# Designing a minibinder against bacterial acetyl-CoA carboxylase

This site on bacterial acetyl-CoA carboxylase posed a problem of mixed chemistry. Greasy methionines, which favor burial, lay beside a lysine and a glutamate, which need water or polar partners. A binder had to accommodate both.

Target sequence: MDIKSTMAGTVLSIEIQLEDKVEENQIVLKLESMKMEIPIESTGNGVVKEIMVQVGDFVNEGDTLLKLKV

Starting binder, 91 residues: SSKSVKELKDELEDIFSDIYKDDNVDDEDKKFLMKIHNKLAKLLQKNKSPKKQKKILEYIIDRVSGLRDAAKKGKSELFKKKMKKLFKLLQ

Computed backbone of the complex, before any changes:
């Protein structure tokens, strides 16, 4: 399961680590967009298997941020 | 302009922030503004030359400054018209 960005922005913080168990609606990452902090929530339950970005990276809407094993 | 691409991007983000926070801009208009912002980000990604990005940014800054002015003045119909025109240009 891919967790994708909902908007363009710069990665401010990554709230999870590899192998963390995450729940639906849990904040996993925060972006800066339009000078605002935008939380990105998990769309499902799973375990973090890959983190595709790092703090300071620019992402576009629809870019994969992390991958969960369901 | 003597401004760098980085300085122009920062200026643009300030203008978007001003519009997004404006009390005259309702939630539906905020969602549309986010769509415009997303399309601009994709346009800049497709045009990675600093010279080309600078031209795009200068043009868009001019247009969104007009949006900010319309929002500040409470000219909702003018604001929406300008937003829709900008969205079409960013296809």
């Amino acid at each position: 399961m891919d967790i994708k960005s909902t908007m363009a922005g710069t990665v401010l913080s990554i709230e999870i680590q590899l192998e963390d168990k995450v729940e639906e609606n849990q904040i996993v990452l925060k972006l800066e967009s339009m000078k605002m902090e935008i939380p990105i929530e998990s769309t499902g339950n799973g375990v973090v298997k890959e983190i595709m970005v790092q703090v300071g990276d620019f992402v576009n809407e629809g870019d994969t941020l992390l991958k969960l094993k369901v | 302009s003597s401004k760098s691409v980085k300085e122009l991007k920062d200026e643009l983000e300030d203008i978007f922030s001003d519009i997004y926070k404006d009390d005259n801009v309702d939630d539906e208009d905020k969602k549309f503004l986010m769509k415009i912002h997303n399309k601009l980000a994709k346009l800049l990604q497709k045009n990675k030359s600093p010279k080309k990005q600078k031209k795009i940014l200068e043009y868009i800054i001019d247009r969104v400054s007009g949006l900010r002015d319309a929002a500040k003045k409470g000219k909702s119909e003018l604001f929406k018209k300008k937003m829709k025109k900008l969205f079409k240009l960013l296809q």

The binder's first helix faced the target's M34, K35 and M36, and its second faced target M7, A8, M34, N60 and E61. Each variant was compared with the parent sequence, the best design up to that point. All structures and outcomes here were computed, not measured.

## E13->N + F16->W

Binding with E13->N + F16->W was predicted to worsen. In the parent sequence, E13 hydrogen-bonded to the backbone of target M34 and lay against target K35, while F16 rested on that methionine. The variant could not be placed reliably. Asparagine may have been too short, or tryptophan too bulky.

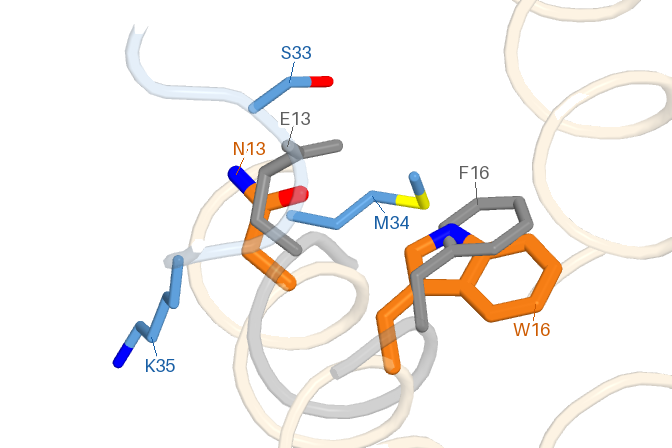
E13->N + F16->W near target S33, M34 and K35, with old side chains gray, new ones orange and target residues blue. Here and below, any dashes link polar atoms that lie close in one sampled model; the text counts only contacts that most of the models share.

## S17->G + F32->L

The S17->G + F32->L variant's predicted affinity increased. S17 had hydrogen-bonded to the target's M34 backbone and touched its K35, whereas glycine only grazed that methionine. Binder position 32 made no lasting contact either way. Binder H37 gained packing against target A8, while the binder's own M34 lost touch with target M34. Removing a side chain may have let the helices settle differently, though neither substitution was tested alone. Both were carried forward.

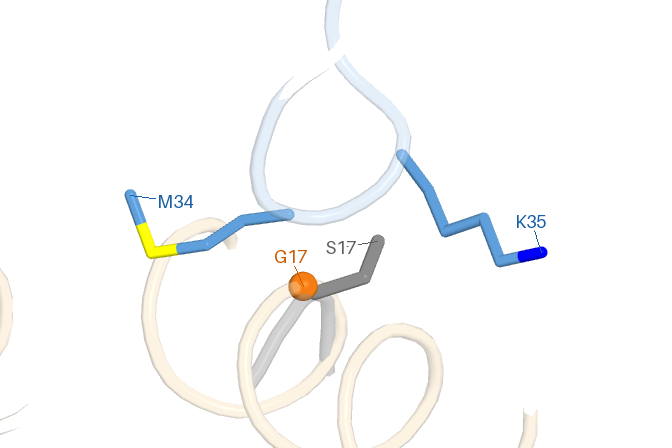
S17->G beside target M34 and K35.

## D14->T + Y20->F + A71->V

Modeled next was D14->T + Y20->F + A71->V, and it appeared to enhance binding. Threonine gave up the aspartate's salt bridge to target K35. F20 kept the tyrosine's contacts with target M34 and M36, and shedding a hydroxyl plausibly suited those nonpolar neighbors. Binder position 71, in the third helix, stayed off the interface. Credit could not be divided, and all three entered the parent sequence.

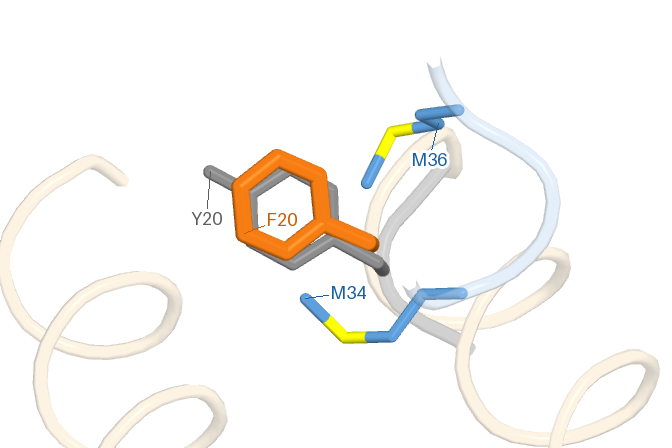
Y20->F against target M34 and M36.

## T14->S + K42->R

Predicted binding worsened with T14->S + K42->R. Serine, like threonine, only brushed target K35. In the second helix, K42 had formed a salt bridge with target E61; arginine instead hydrogen-bonded to that residue's backbone and touched target N60. The lost charge pair may have mattered, but so may the serine.

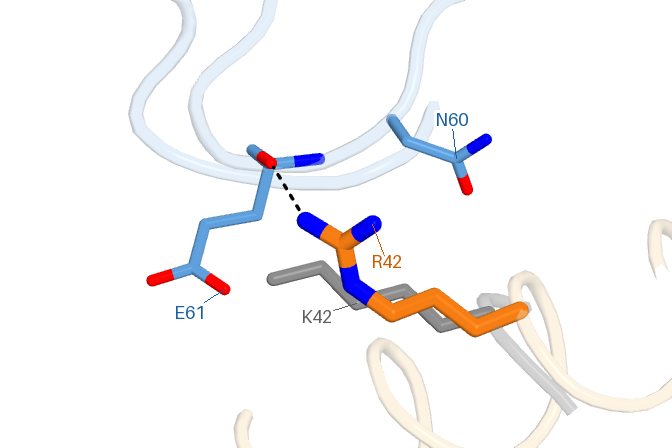
K42->R near target N60 and E61.

## F16->M + G17->A + A41->P

The F16->M + G17->A + A41->P variant's computed affinity decreased sharply. No trustworthy bound arrangement emerged. Binder F16 and G17 had faced target M34, and A41 had sat just within reach of target A8, F58 and N60. Proline lacks the backbone hydrogen that a helix needs, making it a likely culprit, though the other substitutions could have contributed.

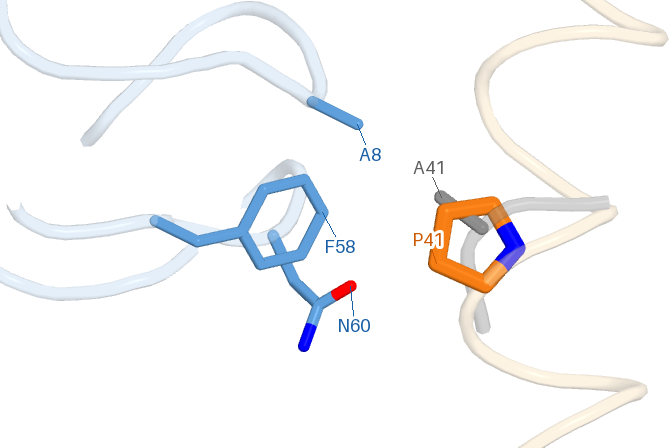
A41->P near target A8, F58 and N60.

## F16->H

In the model, F16->H appeared to impair binding. Histidine still lay against target M34, and binder H37 traded its packing on target A8 for hydrogen bonds to the A8 backbone and target S33. Those bonds evidently did not compensate, perhaps because a smaller, polar ring covers a methionine less well.

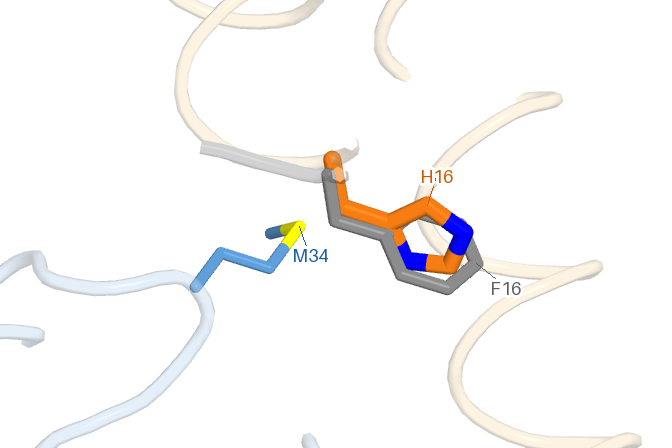
F16->H against target M34.

## E13->L + K21->R + A41->D

Binding with E13->L + K21->R + A41->D was predicted to worsen greatly. The variant found no dependable placement. Leucine could not supply E13's hydrogen bond to the target's M34 backbone, arginine altered a contact with target M36, and aspartate brought charge to a spot near target A8 and F58. Any of these could have been responsible.

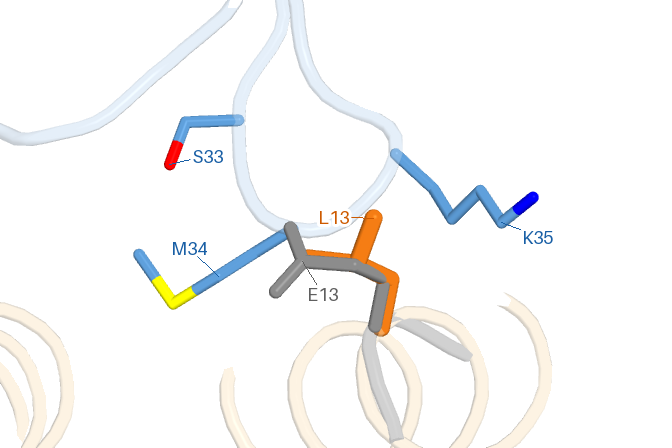
E13->L, laid onto the parent sequence's pose, near target S33, M34 and K35.

## T14->S

The T14->S variant's predicted affinity decreased. Both residues made only glancing contact with target K35, so the contacts did not explain the loss. This substitution alone could therefore have accounted for the earlier setback with T14->S + K42->R.

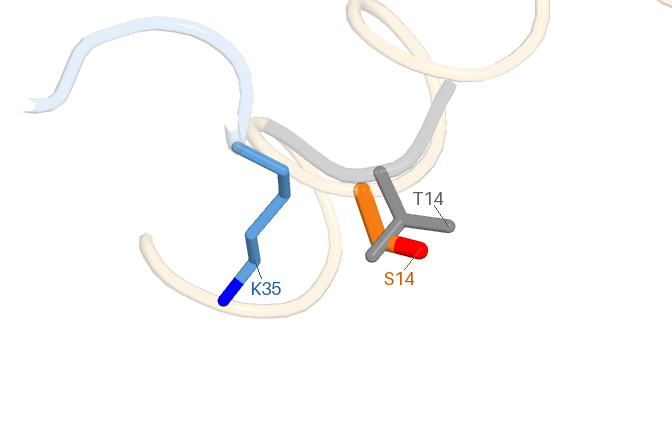
T14->S beside target K35.

## T14->D

Modeling T14->D suggested impaired binding. Aspartate restored the salt bridge to target K35 and lay against that lysine, yet threonine was still preferred. Exposed charge pairs often gain little, since both partners must shed water. Threonine's methyl group, absent from serine and aspartate alike, may also have helped.

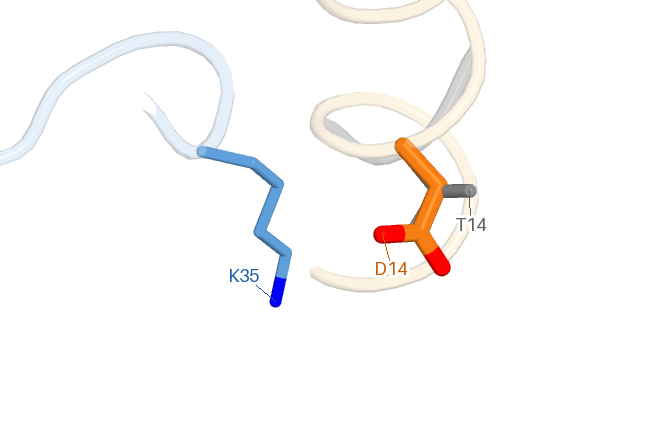
T14->D beside target K35.

## Q45->T

Predicted binding improved with Q45->T. Threonine kept the glutamine's hydrogen bond to target N60, and the backbone of binder K42 gained another to the same residue. The shorter side chain may have let the second helix approach this target loop more closely. T45 joined the parent sequence.

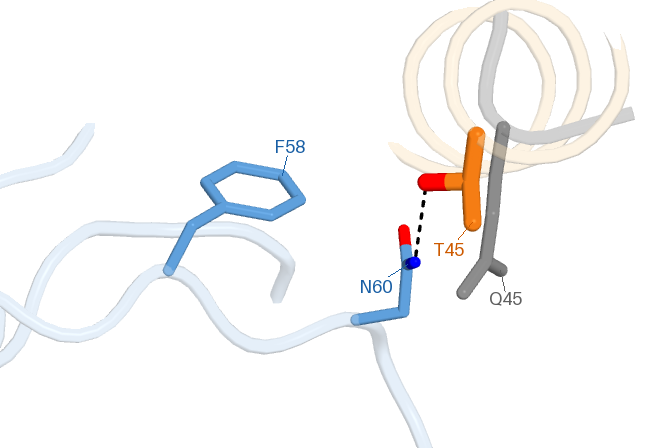
Q45->T near target F58 and N60.

## G17->K

The G17->K variant's modeled affinity decreased. Where glycine had skimmed target M34, lysine lay against target K35, putting like charges together. Binder T14 gained a hydrogen bond to that target lysine, but H37 lost its packing against target A8. Added bulk may have undone the fit that glycine allowed.

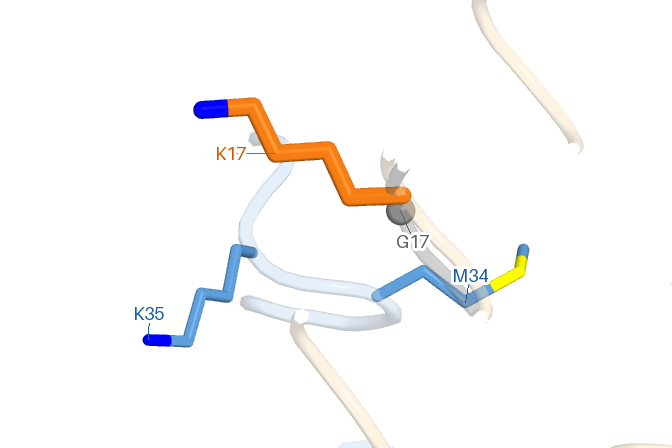
G17->K beside target M34 and K35.

## D10->Q + G17->V + K21->F

When D10->Q + G17->V + K21->F was modeled, it appeared to impair binding severely. Glutamine lost D10's salt bridge to target K35, valine pressed against target M34 and K35, and phenylalanine kept K21's contact with target M36. Binder H37 again came away from target A8. Crowding at position 17 and the missing charge were both plausible causes.

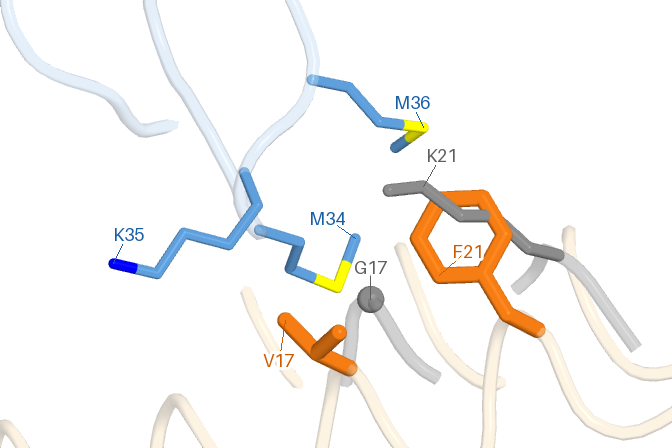
G17->V and K21->F near target M34, K35 and M36.

## D62->S

Binding with D62->S was predicted to hold. Neither residue at this third-helix position engaged the target, so the charge seemed dispensable. The parent sequence was retained.

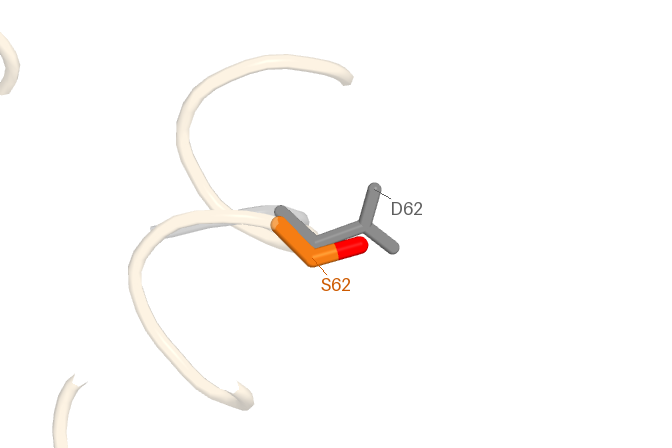
D62->S, with no target residue close enough to draw.

## S2->N + T45->Q + I60->M

The S2->N + T45->Q + I60->M variant's predicted affinity fell steeply. Glutamine still hydrogen-bonded to target N60, but binder K42 lost both its backbone bond and its packing there, consistent with a reversal of threonine's benefit. Binder positions 2 and 60 lay off the interface, although replacing the isoleucine might have disturbed the fold.

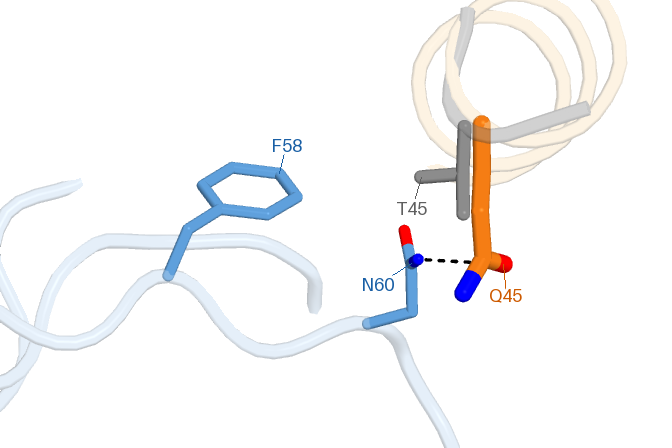
T45->Q near target F58 and N60.

## K42->R + K75->N

As modeled, K42->R + K75->N appeared to weaken binding. Arginine kept the salt bridge to target E61 and bonded to its backbone, but the hydrogen bond from the binder's backbone to target N60 disappeared. Position 75, in a binder loop, made no lasting contact. Arginine was the likelier cause, though it was never tested alone.

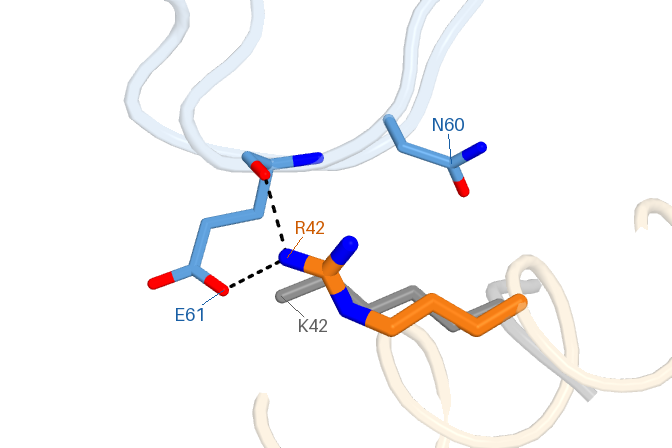
K42->R near target N60 and E61.

## K21->M

Predicted binding held with K21->M. Methionine lay against target M36 as lysine had, suggesting that the contact relied on the side chain's nonpolar stretch more than its charge. The parent sequence kept K21.

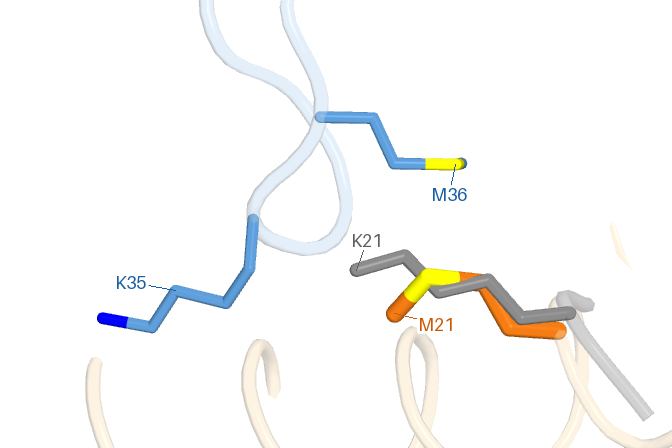
K21->M near target K35 and M36.

## K73->S

The K73->S variant's computed affinity was maintained. Neither side chain reached the target from the third helix, and the substitution was not adopted.

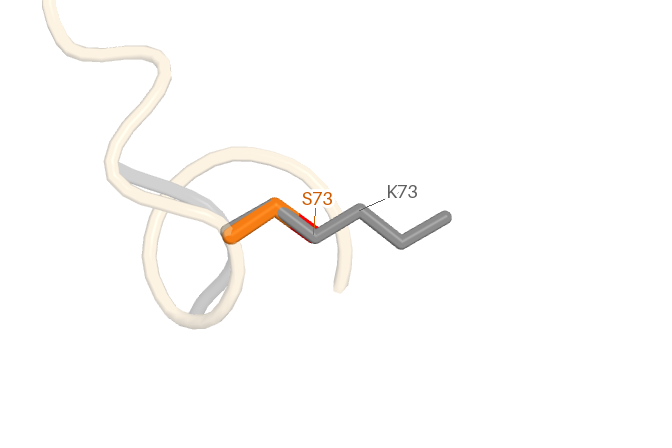
K73->S, with no target residue close enough to draw.

## The final design

The best design carried D14->T + S17->G + Y20->F + F32->L + Q45->T + A71->V. It was predicted to bind far better than the starting sequence, with a confidently modeled interface.

Final sequence: SSKSVKELKDELETIFGDIFKDDNVDDEDKKLLMKIHNKLAKLLTKNKSPKKQKKILEYIIDRVSGLRDAVKKGKSELFKKKMKKLFKLLQ

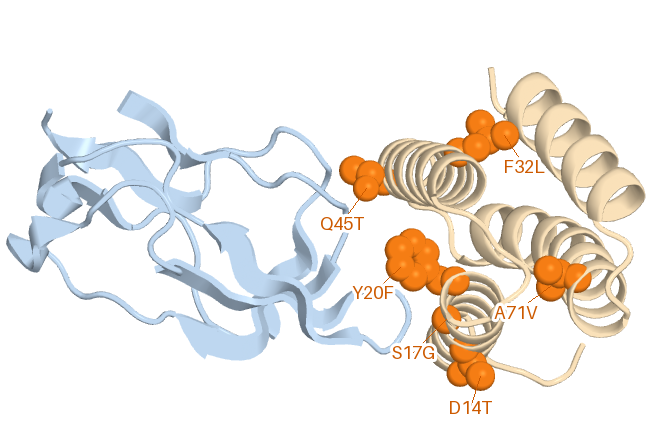
The final complex, with the target pale blue, the binder pale orange and side chains that differ from the start as orange spheres.

## What this target wanted

The predictions favored nonpolar cover for the target's methionines. Binder F16, F20 and H37 surrounded target M34, binder F20 and K21 met target M36, and binder M34 and N38 met target M7. Phenylalanine outperformed histidine at binder position 16, while lysine or methionine served at 21. Glycine at 17 fared better than lysine, and threonine at 14 better than serine or aspartate.

Polar contacts bordered this patch. Binder D10 paired with target K35, E13 and N38 bonded to the backbones of target M34 and A8 respectively, and K42 paired with target E61. A short threonine at binder position 45 was favored, bonding to target N60 alongside the K42 backbone.

The predictions argued against bulk at binder position 17 and against assuming that an extra salt bridge or hydrogen bond must help. More tentatively, since these substitutions only came in combinations, they discouraged replacing binder D10 or E13, putting proline or aspartate at 41, and using arginine at 42.